The target is a bacterial protein of the DUF4411 family, or possibly one domain of it. Its binding site combines an exposed strand edge, the helices on either side, and a largely hydrophobic C-terminal tail.

Target sequence: MKVATLVAQAQGMKTGAMEEFLKGADPWLIAKALTSGATVVTHEVRNLDAKRKFIIPNLCEQLNVPYMNTFELLHHLNARFVLP

Starting design, a 93-residue minibinder: MEIRSIDLGGSIRVEMREDDGGNTIVLTITVVQDQSGNPKILLTQDALEQLLHLPSDEMIRQLERRGFEVVSKEYSKIADYHVKMRLRFRRKN

Predicted structure:
Amino acid sequence: MKVATLVAQAQGMKTGAMEEFLKGADPWLIAKALTSGATVVTHEVRNLDAKRKFIIPNLCEQLNVPYMNTFELLHHLNARFVLP
Amino acid sequence: MEIRSIDLGGSIRVEMREDDGGNTIVLTITVVQDQSGNPKILLTQDALEQLLHLPSDEMIRQLERRGFEVVSKEYSKIADYHVKMRLRFRRKN
């Protein structure tokens, strides 16, 4: 999987960051987005200097996967929340 | 309420229950993303969780305007891409 290869090749990350990221569901989701052409929605903020954990926007940029944040998604959908 | 389009493979469901003669309200908000098929938009787990919190906060504001106060806000992760919020309210007077 290209995502796992990219994560394994990263340098300078905090010990355990790769294992924490890869045991979650998001690596598979990003891989699906890459192969299917979907846009990834994340509320994480781009931070190219992050060493504590892998940041979704950083990975998406490295993989050329389009992404947006949750507020941009709600605007795109013209969403409204109304009591039942 | 449901947020669903050809671009998104998931749903938001809101259930409301009134108890104690209308003096207590329980709202259960559930967000699920089904990745089967080929949706054009895929939410990371963190984004899906934010999509749970935003309607939760809005429901709190709406019920507070109607004379209720929130007494608990309880988050649960049922599974990957399947999260739930239970909000409990009590009428102020």

All structures and binding outcomes here are computed predictions, not measurements. Each variant is made from the parent sequence, meaning the best design so far, and every swap is in the binder.

At the start, binder K40, L42 and T44 pair their backbone with target T39 and V41. The binder's first helix runs past target H43, T70 and F71 to the tail, while a binder loop carrying D80 and Y81 rests on target A25.

The first variant combines D7S and P55V, with no predicted consequence for complex formation. Binder position 7, in a loop, has no steady target contact as either residue. In the helix, valine lies against target F81 just as proline does, so either small nonpolar side chain seems to serve.

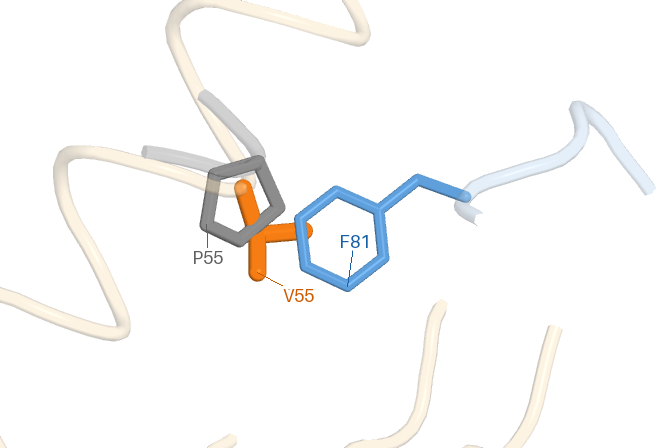
P55V beside target F81, with the old side chain gray, the new one orange and target residues blue. The close-ups each come from a single predicted structure, whose polar contacts are dashed; some don't hold up in repeat predictions, and the text doesn't count them.

Predicted binding for E18R with Q35L comes out above the parent sequence. Strand position 18 stays clear of the target. In a binder loop, Q35 leans on target K32, whereas L35 covers target W28 and L29 and forms a backbone hydrogen bond to K32. Burying those nonpolar side chains is a plausible explanation, though the swaps are not tested separately. Both are carried forward.

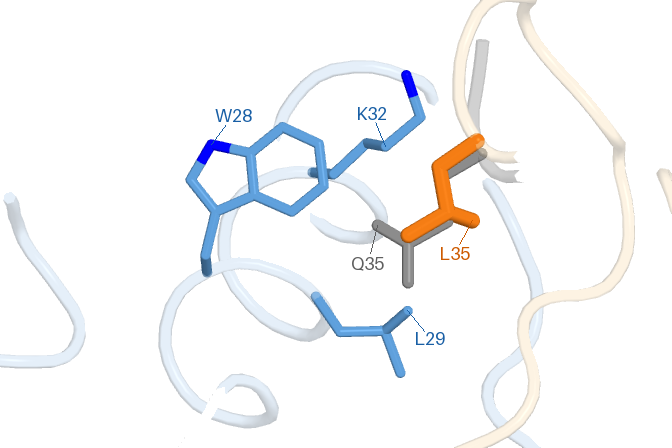
Q35L with target W28, L29 and K32.

With the parent sequence as baseline, Q33G, I41L and D46E together lower predicted affinity. Glycine gives up a faint contact with target L29. On the pairing strand, I41 touches target M68 and L73, but leucine shifts to T39 and V41. E46 keeps its contact with target H43 and lies near a like charge, now target D26 instead of E44. Any of these changes could contribute, and none is kept.

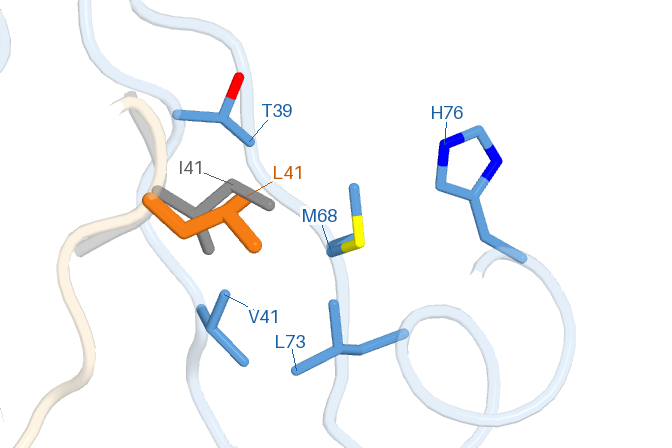
I41L with target T39, V41, M68, L73 and H76.

For Q50H, the predicted verdict on binding is favorable. In the parent sequence, this helix glutamine rests against target H43 and T70. Histidine keeps those contacts, hydrogen bonds to both residues and also reaches target F71. Its ring probably suits a spot that offers polar partners beside an aromatic surface. H50 joins the parent sequence.

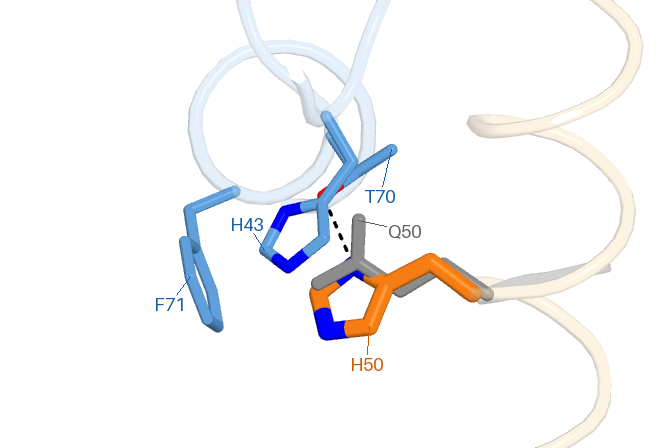
Q50H with target H43, T70 and F71.

Benchmarked against this parent, the variant with H50Q and L54P ranks far lower for predicted binding. Glutamine retains only the contact with target H43, losing both hydrogen bonds and the packing on T70 and F71. Proline still touches target F71, as L54 does, but it lacks a backbone NH and may distort the binder's helix. Undoing the previous gain likely explains part of the drop. Both swaps are discarded.

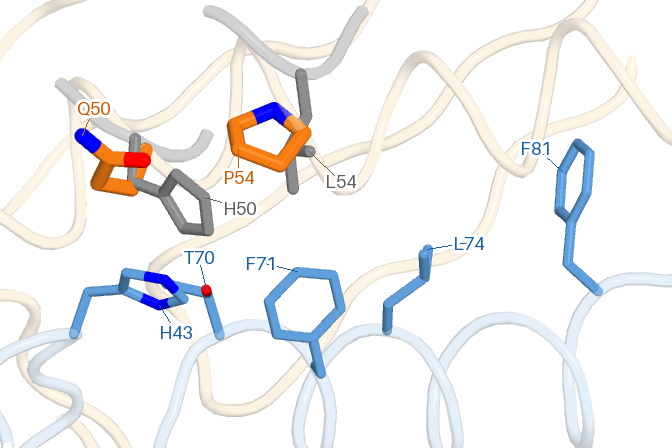
H50Q and L54P with target H43, T70, F71, L74 and F81.

The consequence of T44W for complex formation is a predicted loss. Binder T44, just past the pairing strand, nestles against target D26 and I56 and adds a side-chain hydrogen bond to the backbone of target V41. Tryptophan keeps the backbone pairing, gains contacts with target L29 and T42 and hydrogen bonds to D26, but loses that extra bond to V41. A small hydroxyl-bearing residue apparently fits better than a bulky ring that touches more. T44 stays.

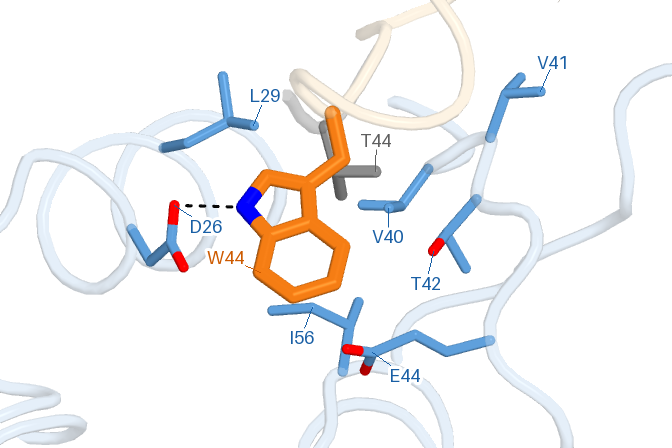
T44W with target D26, L29, V40, V41, T42, E44 and I56.

Modelling P55V alone places it level with the parent sequence. Valine again takes over proline's contact with target F81, which suggests that the proline ring is not essential there. The parent is unchanged.

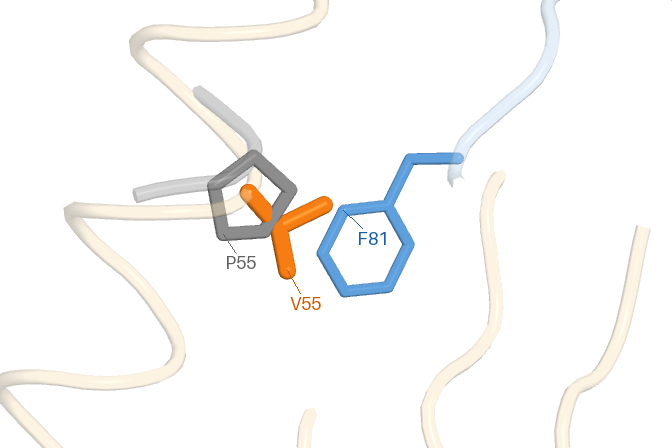
P55V next to target F81.

Relative to the parent sequence, the combination of I6S, M16Q and P55V reduces expected affinity. Loop position 6 has no steady target contact before or after, and V55 still meets target F81. M16, on the binder's first strand, lies against target L83 and P84, while glutamine only grazes L83. Weaker nonpolar cover for the tail may contribute, but this variant cannot single out a cause. It is set aside.

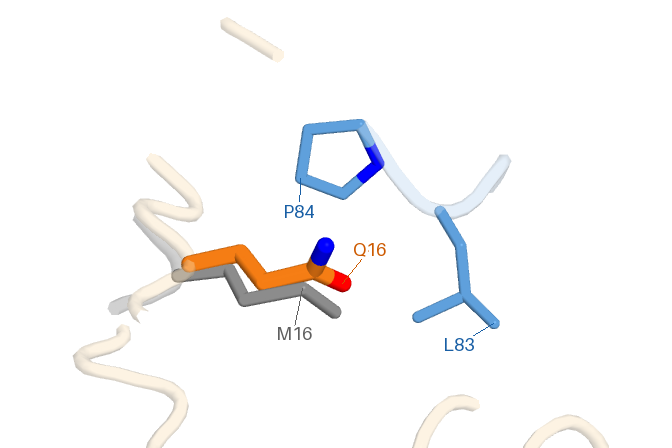
M16Q with target L83 and P84.

Looking at M16Q and P55V without the swap at position 6, the computed verdict is neutral. Glutamine only brushes target L83 and P84, and valine keeps the contact with target F81. Loosening methionine's hold on the tail is therefore not enough to explain the previous loss. Neither swap is adopted.

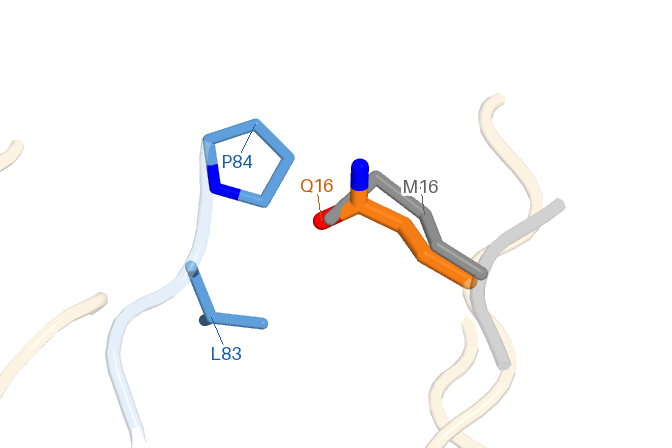
M16Q near target L83 and P84.

Compared with the parent sequence, I6S alone ranks about equally for predicted binding. Neither isoleucine nor serine holds a steady contact with the target. The three-swap loss thus seems to depend on the combination, for reasons the contacts do not reveal. I6 remains.

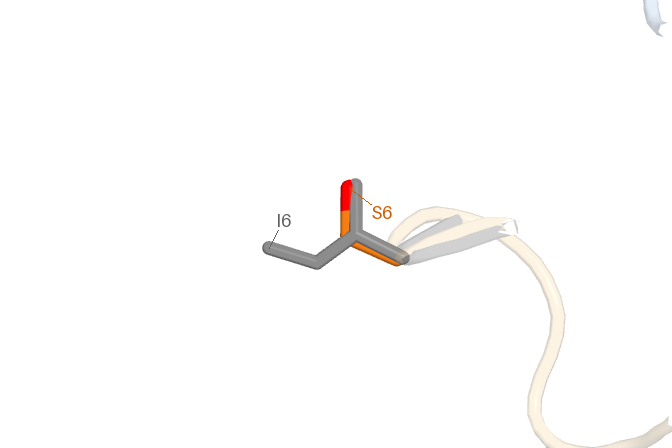
I6S, with no target residue close enough to be drawn.

For D7N, L42Q and D46K together, the predicted effect on complex formation is a large loss. N7 drops a marginal contact with target H76. Binder L42 sits among target L29, K32, A33 and A38; glutamine keeps these neighbors and the backbone pairing, but puts a polar amide in a mostly nonpolar pocket. K46 still touches target H43, yet loses aspartate's hydrogen bonds to target T42 and the backbone of H43 and E44. Either of the last two swaps could be costly, and all three are dropped.

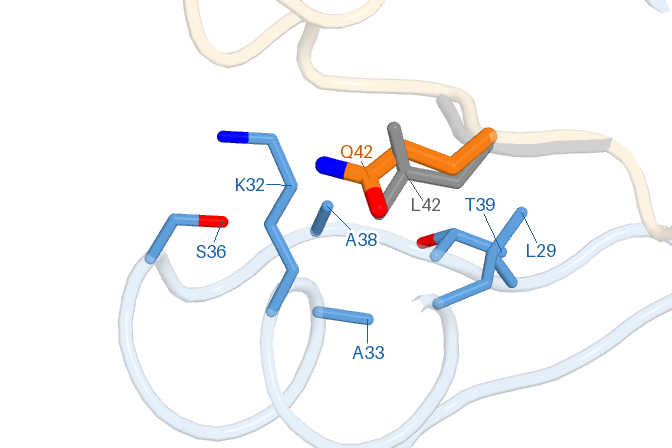
L42Q with target L29, K32, A33, S36, A38 and T39.

Predicted binding for V14M, N38D and M59F is on a par with the parent sequence. Strand position 14 moves its contact from target P84 to L83, and loop position 38 remains at the fringe, near target S36. In the helix, phenylalanine covers target F81, V82 and L83 just as methionine does. The tail appears to accept different hydrophobic shapes, and the parent stands.

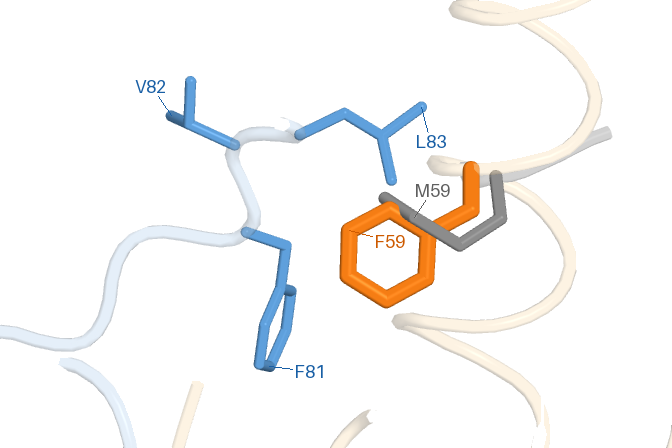
M59F with target F81, V82 and L83.

Taking the parent sequence as baseline, E2S, S56T and K73R raise predicted affinity. S2, near the binder's N-terminus, lightly touches target R80, where glutamate has no steady contact. Helix position 56 and strand position 73 make no steady target contact before or after. The contacts do not explain the gain, which might arise within the binder's own fold. All three swaps are carried forward.

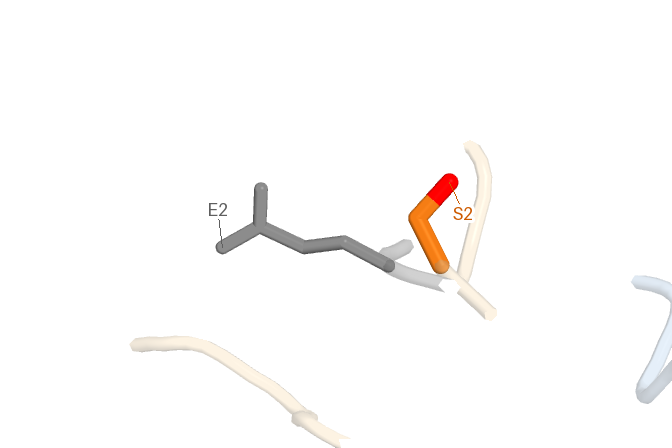
E2S, with no target residue near enough to show.

For D19Q, the modelled verdict on binding is neutral. This position on the binder's first strand engages the target with neither side chain, so its charge seems to matter little. D19 is retained.

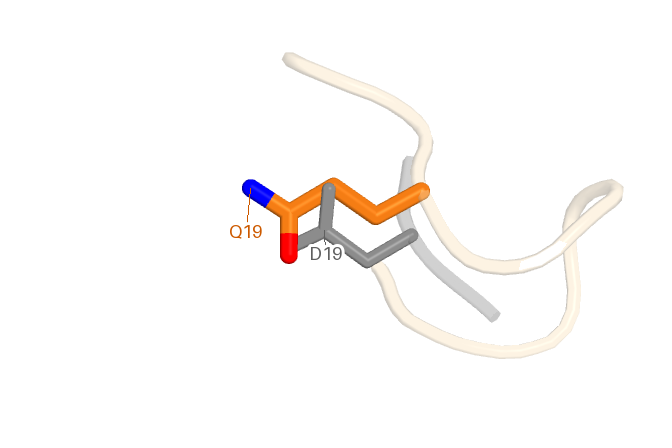
D19Q, with no target residue within drawing range.

Set against the parent sequence, the variant with P39F, K40R and Y81E ranks far lower for predicted binding. Loop position 39 trades faint contacts with target K32 and A38 for faint ones with T39 and H76. R40 preserves the backbone pairing and adds a contact with target A38. Binder Y81 lies on target A25 and L29 and hydrogen bonds to D26 and to the backbone of A25 and D26. Glutamate keeps none of this, and its charge may be repelled by D26. That is the likeliest cause, although it is not isolated. None of the swaps is kept.

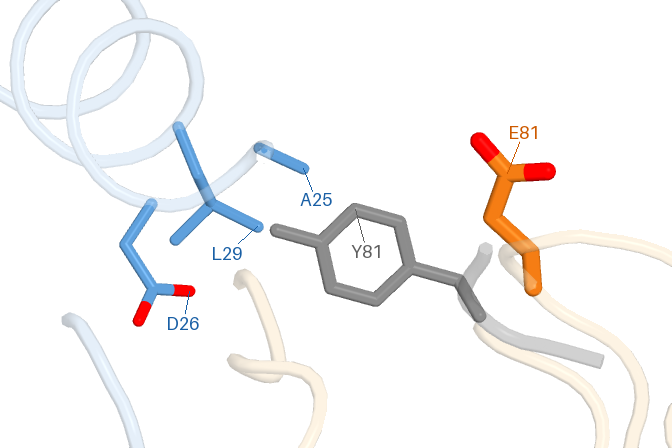
Y81E with target A25, D26 and L29.

The predicted consequence of D80N for complex formation is a loss. Both side chains rest on target A25, so the contacts leave this unexplained. The negative charge may help the loop or the wider electrostatics, and D80 stays.

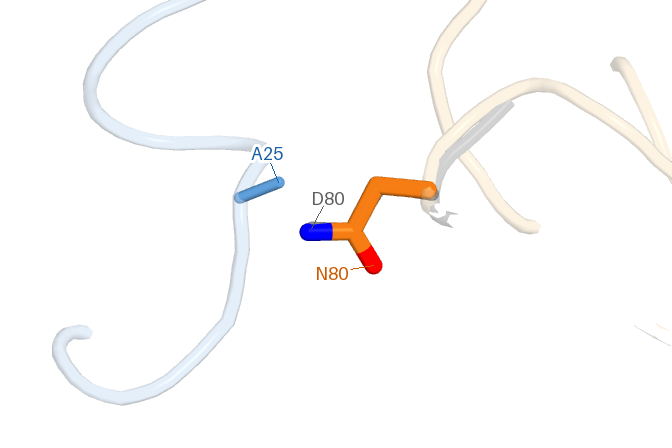
D80N beside target A25.

The best design overall carries E2S, E18R, Q35L, Q50H, S56T and K73R. It is predicted to bind far better than the starting design, and its modelled interface is a confident one.

Final sequence: MSIRSIDLGGSIRVEMRRDDGGNTIVLTITVVQDLSGNPKILLTQDALEHLLHLPTDEMIRQLERRGFEVVSREYSKIADYHVKMRLRFRRKN

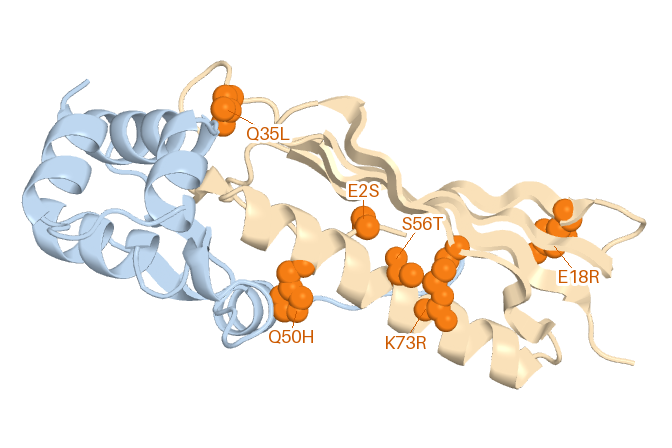
The whole final complex, with the target pale blue, the binder pale orange and side chains that differ from the start as orange spheres.

The predictions favor a binder that pairs its backbone with target T39 and V41, with leucine at binder position 42 in the adjoining pocket and a small threonine at 44. They favor histidine at binder position 50, against target H43, T70 and F71, and aspartate at 80. Tyrosine at 81 and leucine at 35 appear to suit the surface around target L29, though that evidence, like the evidence for L42, comes from combined swaps. The target's tail is covered by nonpolar side chains at binder positions 55, 59 and 63, with some latitude in shape at 55 and 59.

The predictions disfavor a bulky ring at binder position 44, glutamine at 50 and asparagine at 80. With less certainty, they also argue against a polar residue at 42, lysine at 46, proline at 54 and an acid at 81, beside target D26.